Side-chain swaps in an antibody against CutA

The target is the divalent-cation tolerance protein CutA from Vibrio.

Target sequence: MTETPFCMVLTTINSQEGCQAIVSRLLSAQLVACIQTLPINSHYRWEGEICTDQEILLLMKTQSRHYQAVELAIREVHSYEIPQIIQIPVMDGFQAYLHWIETVTLHPEERG

Starting antibody Fv, numbered sequentially along each chain: VH: QVQLVQSGAEVKKPGESVKVSCKASGYNVTDYEMHWVRQAPGQGLEWMGWIDFKPGAKQYNEKFKGRVTITADKSTSTAYMELSSLRSEDTAVYYCARENAAFDYWGQGTTVTVSS VL: DIQMTQSPSSLSASVGDRVTITCKASQNVFYLLAWYQQKPGKAPKLLISSASDLESGVPSRFSGSGSGTDFTLTISSLQPEDFATYFCQQTLLLPLTFGQGTKVEIK

Modelled complex:
């Protein structure tokens, strides 16, 4: 798969406090442009059983170059031993919106 | 134009509390987090915690064992840091700072002296 | 916690000298590193964010480089007003942590 310059990052968390901590840290560090949240019901396998929990899904938009830093920052606040943190490449989009993502997130000095 | 103005110097005794204010102007305070950092005489900088001016989000450095309370008042654009059960090693200059990728604006500092 | 270690702790240099200060993080902080200048009795002043992004109004003689764990602040031609203590800071993980400082003295 060819890496694209933009991505979505998904994570879930089970508390409003944890959600707000993730949102504030990532936006303040300018690691992401946008975070959307949705209440969800999660169904998953754990220790031989199928479990059901209510969680909050966080959908983040950023530049692909920020993914590794975003993942580490999320892991810092997460209470789960193995939290969901996945990257979804953005294949294409409205160019003005994509440009906005670039302008509002960190710009490490461009490589020579 | 962006300015962070802190309350004046304080002299305290061990066991007392201090509450330092930081009034922001020149920008929309709901767009940025406010951090608190202290610097003991002749020493480096120590991060204490942060708050946003919208409800709900704050975090503290665990080193303060729950002695620190950070609050914010959006209507006055003012953040507060209260440190309780003061000890002589809490003698320091206390700064507020705005985060925009890094701490781009700092208050002038508030000297807190804890005399035994 | 991420430890930030600066080298050297202090240095003396002449006006016009090239000065290099290094900062090492105890773990990967990518490019989330800032540099500050602090003069006696004053608040720190931001020089560089994102390892290399020069803050507006900061003279171009200041530059930052590095990524991951090893970072460098360079002053290409030291000026009398550059007498100060310099701090690095990682901006990735809480608690946010600073280097211990590097004092630059003008000979």
């Amino acid at each position: 798969m060819t890496e694209t310059p933009f991505c979505m990052v998904l994570t879930t968390i089970n508390s409003q406090e944890g959600c707000q901590a993730i949102v504030s840290r990532l936006l303040s560090a300018q690691l992401v442009a946008c975070i959307q949240t949705l209440p969800i019901n999660s169904h998953y396998r754990w220790e031989g059983e199928i479990c059901t929990d209510q969680e909050i899904l966080l959908l983040m938009k950023t530049q692909s170059r920020h993914y590794q830093a975003v993942e580490l920052a999320i892991r810092e606040v997460h209470s789960y031993e193995i939290p969901q943190i996945i990257q979804i490449p953005v294949m294409d989009g409205f160019q003005a919106y994509l440009h906005w993502i670039e302008t509002v997130t960190l710009h490490p000095e461009e490589r020579g | 134009q962006v300015q962070l103005v802190q309350s004046g110097a304080e002299v305290k005794k061990p066991g007392e509390s201090v509450k330092v204010s930081c009034k922001a102007s020149g920008y929309n305070v709901t767009d940025y987090e406010m951090h608190w950092v202290r610097q003991a005489p002749g020493q480096g900088l120590e991060w204490m915690g942060w708050i946003d001016f919208k409800p709900g989000a704050k975090q503290y450095n665990e080193k303060f064992k729950g002695r620190v309370t950070i609050t914010a008042d959006k209507s006055t654009s003012t953040a507060y840091m209260e440190l309780s059960s003061l000890r002589s090693e809490d003698t320091a200059v206390y700064y507020c700072a705005r985060e925009n990728a890094a701490f781009d604006y700092w208050g002038q500092g508030t000297t807190v002296t804890v005399s035994s | 916690d991420i430890q930030m270690t600066q080298s050297p702790s202090s240095l003396s240099a002449s006006v016009g000298d090239r000065v290099t200060i290094t900062c090492k993080a105890s773990q990967n902080v990518f490019y989330l590193l800032a540099w500050y200048q602090q003069k006696p009795g004053k608040a720190p002043k931001l020089l560089i964010s994102s390892a290399s992004d020069l803050e507006s109004g900061v003279p171009s003689r200041f530059s930052g480089s590095g990524s991951g764990t090893d970072f460098t602040l360079t002053i290409s031609s030291l000026q009398p007003e550059d007498f100060a203590t310099y701090f690095c800071q990682q901006t990735l993980l809480l608690p946010l942590t600073f280097g211990q400082g590097t004092k630059v003295e003008i000979k």

All structures and binding outcomes here are computed, not measured.

In the starting design, VL Leu93 rests against the target's Glu76 and VL Leu94 against its Arg25. Does VL L93Q/L94I help, hurt or make no difference?

Prediction: It hurts badly. The variant has no reliable modelled placement on CutA, so no new contacts explain the loss. The polar glutamine or the differently branched isoleucine may fit poorly. The starting design remains the parent sequence, the best so far and the base for the next swaps.

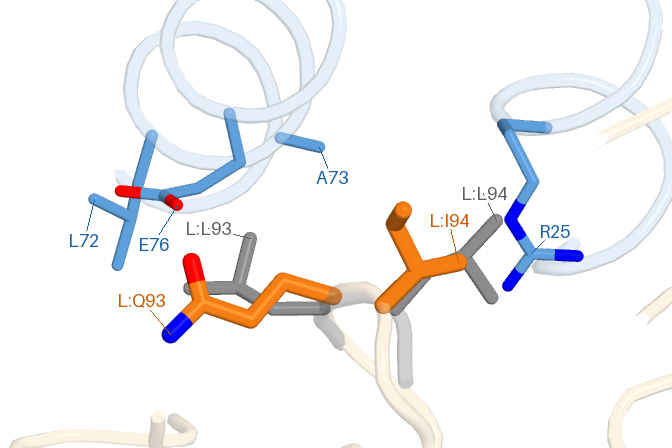
VL L93Q/L94I beside target Arg25, Leu72, Ala73 and Glu76, with old side chains gray, new ones orange and target residues blue. Throughout, dashed lines are the polar contacts of just the one model drawn; the discussion ignores those that don't recur across predictions.

VH Glu33 touches target Ser24 and hydrogen-bonds to Ser28, while VL Leu92 meets target Leu72. VL Ser50 grazes target Leu106 and Pro108, and VL Leu96 grazes Arg25. Is VH E33R with VL S50T/L92F/L96F bad news for binding?

Prediction: Yes, binding suffers greatly. The complex is too uncertain to read. All four side chains grow and one reverses its charge, so crowding or repulsion is plausible.

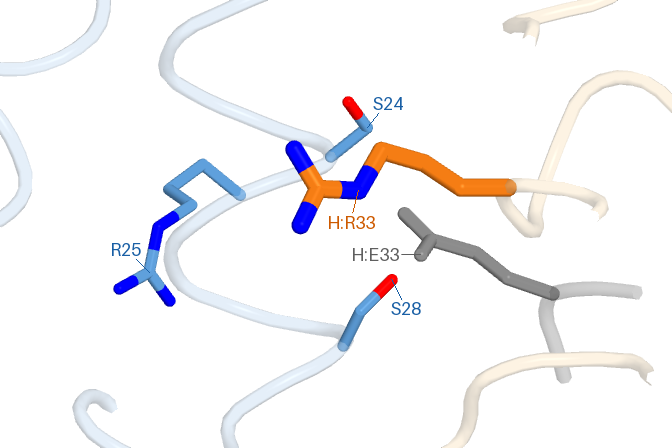
VH E33R beside target Ser24, Arg25 and Ser28.

VH Gly56 only brushes target Gln20, whereas VL Leu92 sits against target Leu72. What does VH G56L with VL L92A do to binding?

Prediction: It impairs binding severely, leaving no trustworthy bound structure. Alanine may give up a useful hydrophobic contact, or the VH loop may need glycine's flexibility.

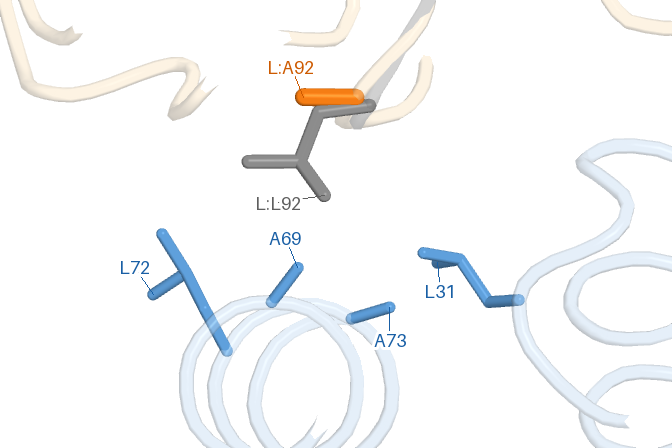
VL L92A, overlaid on the parent sequence's pose, near target Leu31, Ala69, Leu72 and Ala73.

VL Phe30 covers Gln68, Ala69 and Leu72 on one target helix, and VH Glu33 meets Ser24 and Ser28 on another. Is VH E33A with VL F30L helpful, harmful or neutral?

Prediction: Roughly neutral, and neither swap is kept. Leucine reaches the same residues as the ring. Alanine hardly reaches target Ser28, and VH Ala101 loses its backbone hydrogen bond there. Neither the glutamate nor the ring appears essential.

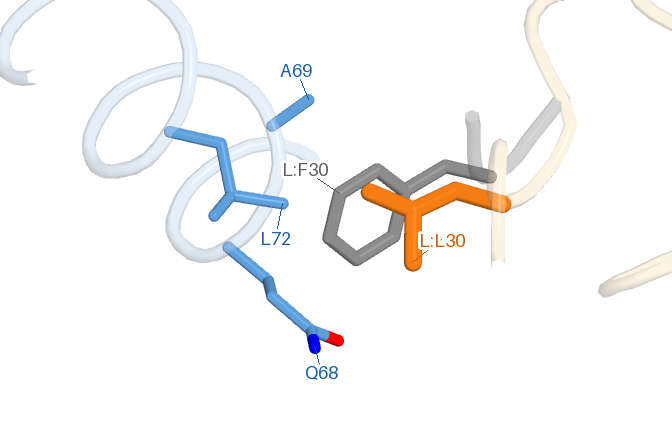
VL F30L beside target Gln68, Ala69 and Leu72.

VH Gln59 makes only glancing contact with target Ala21, and VL Leu94 lies against target Arg25. Is VH Q59W with VL L94F bad news?

Prediction: No, good news: binding rises, and both swaps enter the parent sequence. Both rings reach target Val77. VL Phe94 also keeps the Arg25 contact and hydrogen-bonds through its backbone to target Glu76, while VH Glu33 shifts its bonding toward target Ser24 and Arg25. Covering the hydrophobic valine probably helps, though neither swap can claim the gain alone.

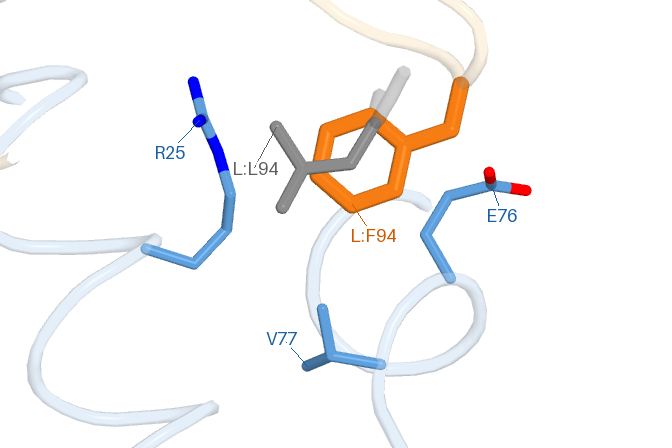
VL L94F beside target Arg25, Glu76 and Val77.

VH Glu33 now makes polar contacts with target Ser24, Arg25 and Ser28, including a salt bridge to the arginine. VH Pro55 just skims target Gln20. How does VH E33V/P55W affect binding?

Prediction: It enhances binding, and both swaps are carried forward. Valine fits against target Ser24 and Ser28, and tryptophan spreads over Gln20 and Val23. VH Asp52 regains a hydrogen bond to target Ser24, and VH Glu99 trades its Arg25 salt bridge for a hydrogen bond to Ser28. Broader packing along this helix may outweigh the lost charge pairs.

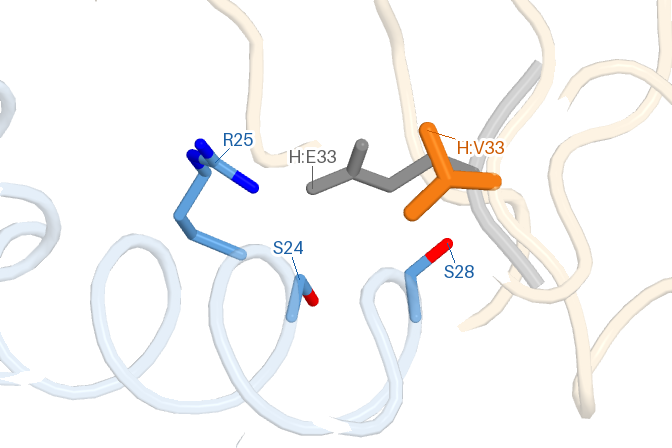
VH E33V beside target Ser24, Arg25 and Ser28.

VH Trp59 leans on target Val77, and VH Glu99 hydrogen-bonds to target Ser28. Does VH W59V/E99A help, hurt or change nothing?

Prediction: It hurts. The shorter side chains scarcely reach their partners, and VH Val33 slips off target Ser24. At least one of the swapped positions seems to need its length.

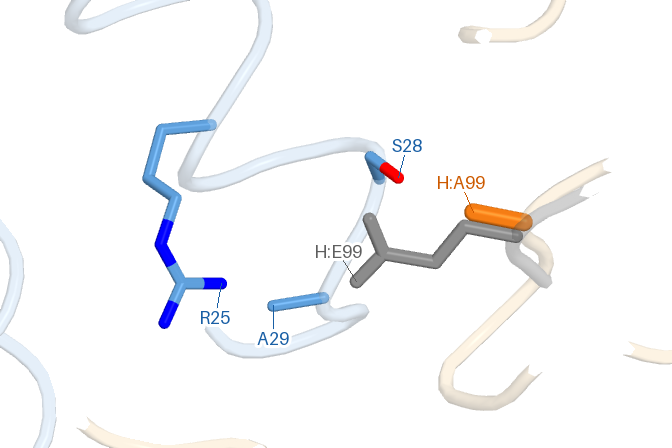
VH E99A beside target Arg25, Ser28 and Ala29.

VH Ala101 touches target Gln30 and bonds backbone to backbone with Ser28. VL Leu32 meets target Leu31. Does VH A101N with VL L32R spell trouble?

Prediction: Yes, binding falls sharply. Asparagine keeps alanine's contacts, and arginine adds a hydrogen bond to the backbone of target Ala29. Elsewhere, however, contacts with target Gln20, Ser24 and Arg65 are lost. A charge beside hydrophobic Leu31 may be costly, or the added bulk may shift the antibody.

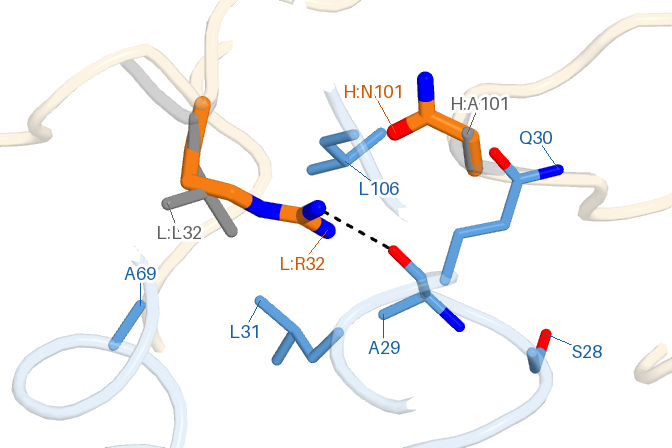
VH A101N and VL L32R among target Ser28, Ala29, Gln30 and Leu31.

VL Leu93 lies across target Leu72 and Glu76, while VH Ala101 sits at target Ser28 and Gln30. What does VH A101T with VL L93R do to binding?

Prediction: It impairs binding. Threonine gains a hydrogen bond to target Gln30 and arginine a salt bridge to Glu76, but the arginine does not cover Leu72. VH Glu99 and VH Asn100 also lose their bonds to target Ser28 and Gln30. The new polar contacts apparently fail to repay what they displace.

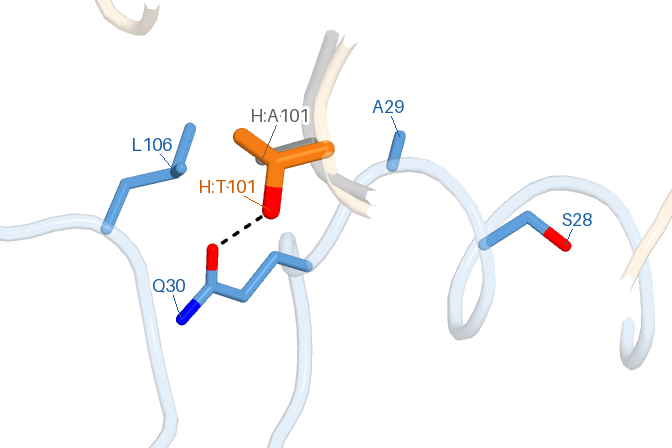
VH A101T beside target Ser28, Ala29, Gln30 and Leu106.

VH Val33 touches target Ser24 and Ser28, and VL Phe30 still spans target Gln68, Ala69 and Leu72. Is VH V33L with VL F30L a help, a hindrance or neutral?

Prediction: About neutral, so the parent sequence stands. VH Leu33 reaches both serines, while VL Leu30 and VL Leu93 let go of target Leu72. Both swapped positions seem to tolerate a medium aliphatic side chain.

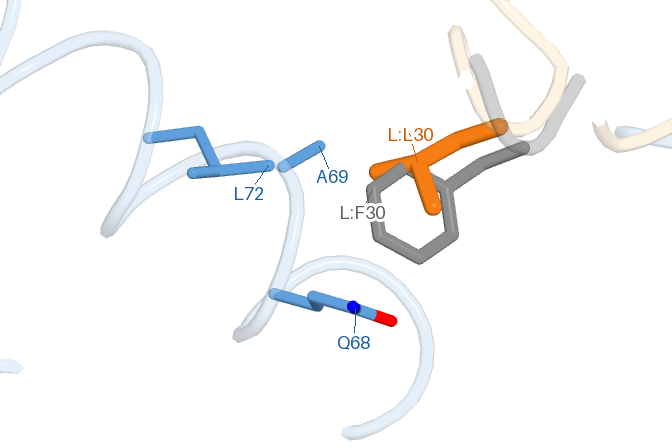
VL F30L with target Gln68, Ala69 and Leu72.

VL Leu92 shares target Ala69 and Leu72 with VL Phe30, and its backbone hydrogen-bonds to target Arg25. Is VL F30W/L92P bad news for binding?

Prediction: Yes, binding suffers. Proline keeps the backbone bond but loses the packing, and tryptophan misses target Ala69. VL Leu32 moves from target Leu31 to Ala69. Together with the earlier phenylalanine and alanine variants, this suggests that VL position 92 prefers leucine, although it never changes alone.

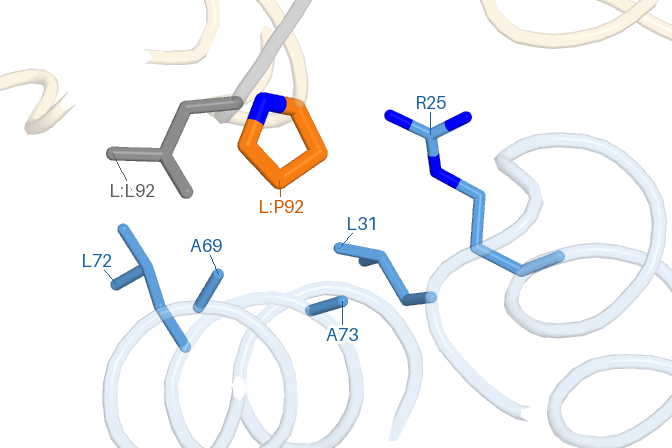
VL L92P near target Arg25, Leu31, Ala69 and Leu72.

VL Phe30 covers its helical patch, and VL Ser52 hydrogen-bonds to the backbone of target Glu109. The backbone of VL Thr91 bonds to target Arg25, while VL Leu96 has no consistent partner. What is the effect of VL F30L/S52D/T91L/L96F?

Prediction: It enhances binding, and all four swaps join the parent sequence. VL Phe96 now lies against target Arg25, VL Leu91 preserves the backbone bond, and VL Leu30 holds target Gln68 and Ala69. VL Asp52 loses serine's bond and puts a negative charge near target Glu109, which looks unfavorable. The new ring is a plausible source of the gain, but its effect is not isolated, and L96F also appeared in a much poorer variant.

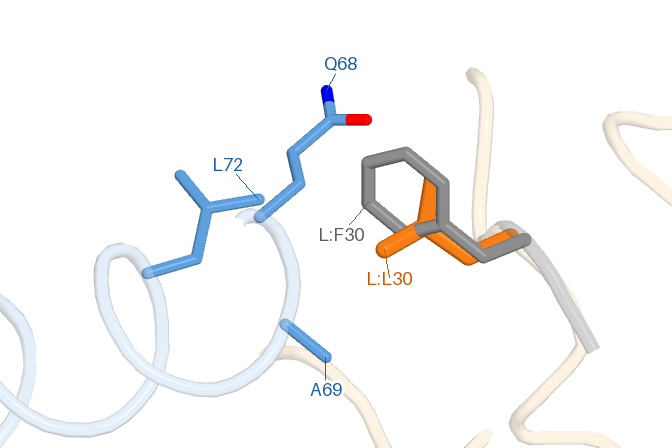
VL F30L next to target Gln68, Ala69 and Leu72.

VH Asp52 hydrogen-bonds to target Ser24, and VH Trp55 covers Gln20 and Val23. VL Leu32 and VL Ser50 touch target Leu31 and Leu106, respectively. Does VH D52E/W55F with VL L32I/S50L help, hurt or do neither?

Prediction: It hurts. Glutamate touches target Ser24 without the hydrogen bond, and phenylalanine leaves Val23 for Gln16 and Glu17 while keeping Gln20. Isoleucine hardly reaches target Leu31, though leucine holds Leu106. These losses probably outweigh a new salt bridge between VL Asp53 and target Arg111.

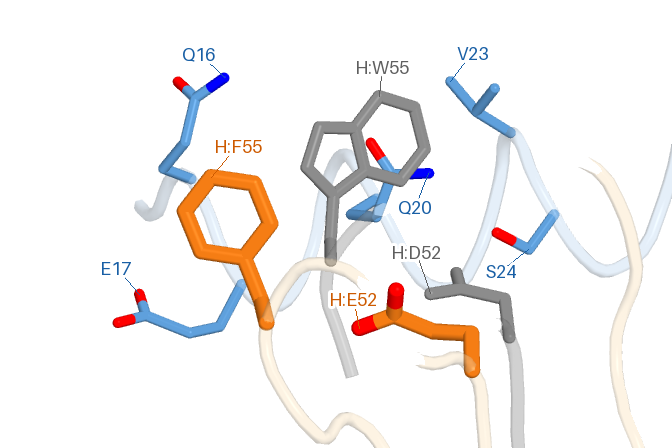
VH D52E/W55F beside target Gln16, Glu17, Gln20, Val23 and Ser24.

VH Trp55 rests on target Gln20 and Val23, and VL Leu30 on target Gln68 and Ala69. Is VH W55I with VL L30V bad for binding?

Prediction: Yes, binding drops. Valine keeps leucine's partners, but isoleucine falls short of target Val23, and VH Ala101 loses its hold on target Ser28 and Gln30. Tryptophan's reach may help seat VH along the helix.

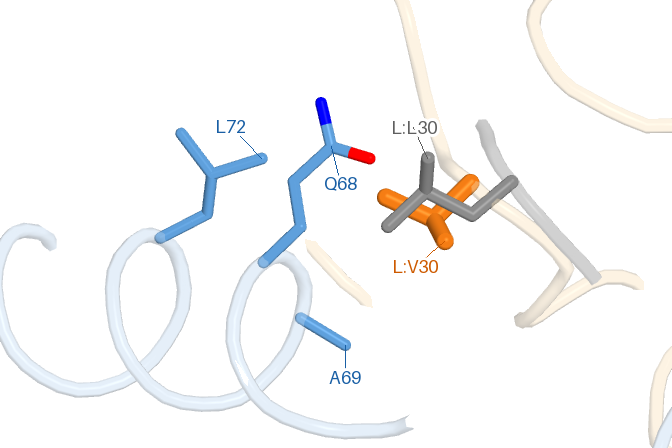
VL L30V beside target Gln68, Ala69 and Leu72.

VH Val33 meets target Ser24 and Ser28, and VH Glu99 touches Ser28 and bonds to the Ala29 backbone. VL Asp53 grazes target His107, while VL Phe94 covers Arg25, Glu76 and Val77. What does VH V33W/E99H with VL D53T/F94L do?

Prediction: It impairs binding severely. Tryptophan contacts more of the helix, and threonine bonds to the target backbone at His107 and Glu109. But histidine makes little contact, leucine gives up target Arg25 and Val77, and VH Ala101 loses its backbone bond to Ser28. The bulky VH Trp33 may also be what pushes VH Trp50 and VH Asp52 off target Ser24.

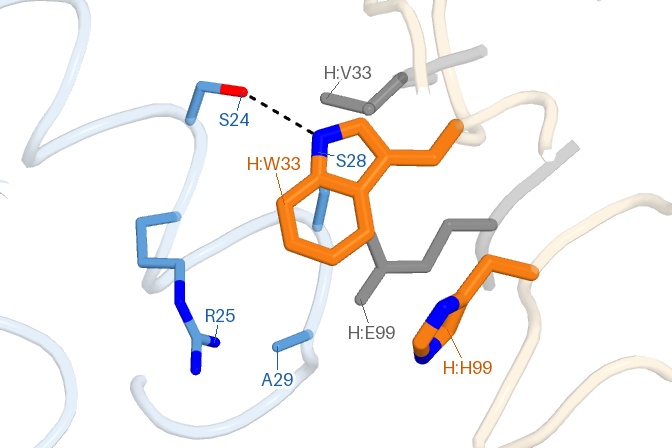
VH V33W/E99H beside target Ser24, Arg25, Ser28 and Ala29.

Along that same target helix, VH Val33 touches Ser24 and Ser28, and VH Trp55 touches Gln20 and Val23. Is VH V33Y/W55Y helpful, harmful or neutral?

Prediction: Very harmful. VH Tyr33 keeps only target Ser24, and VH Tyr55 only Gln20. VH Asp52 comes away from target Ser24 and VH Trp59 from Val77. A ring is probably too large at VH position 33, and the missing Val23 contact may add to the cost.

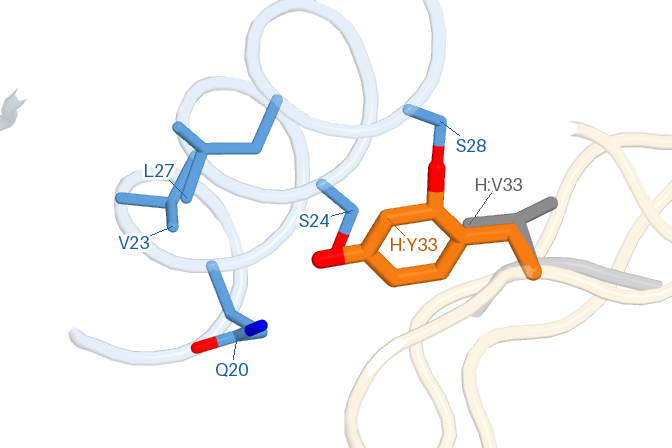
VH V33Y near target Gln20, Val23, Ser24, Leu27 and Ser28.

The best design overall carries VH E33V/P55W/Q59W and VL F30L/S52D/T91L/L94F/L96F. It is predicted to bind far better than the start, with a confidently modelled interface.

Final sequence: VH: QVQLVQSGAEVKKPGESVKVSCKASGYNVTDYVMHWVRQAPGQGLEWMGWIDFKWGAKWYNEKFKGRVTITADKSTSTAYMELSSLRSEDTAVYYCARENAAFDYWGQGTTVTVSS VL: DIQMTQSPSSLSASVGDRVTITCKASQNVLYLLAWYQQKPGKAPKLLISSADDLESGVPSRFSGSGSGTDFTLTISSLQPEDFATYFCQQLLLFPFTFGQGTKVEIK

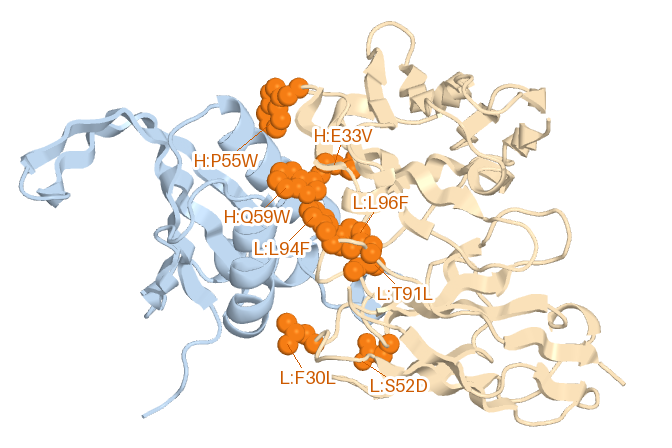
The final complex, with CutA pale blue, the antibody pale orange and side chains that differ from the start as orange spheres.

Every variant combines swaps, so preferences at single positions are inferences. Along the target helix from Gln20 to Ala29, the predictions favor a compact side chain such as valine or leucine at VH 33, and tryptophan at VH 55, the only residue tried there that reaches Val23. They also favor keeping VH Trp50 and VH Asp52 on target Ser24, and VH Glu99, Asn100 and Ala101 hydrogen-bonded to the target from Ser28 to Gln30.

Around target Arg25 and Val77, the predictions favor aromatic rings: VH Trp59, VL Phe94 and possibly VL Phe96. Leucines at VL 32, 92 and 93 suit the surface formed by target Leu31, Ala69, Leu72 and Glu76, and VL 30 accepts leucine or phenylalanine. VL Tyr31, never swapped, holds target Arg65, His66 and Leu106.

The predictions argue against large side chains at VH 33, trimming the rings that reach target Val23 and Val77, and replacing the leucines at VL 32 and 93 with polar or charged residues. On this surface, an added hydrogen bond or salt bridge is not expected to help if it unseats the contacts around it.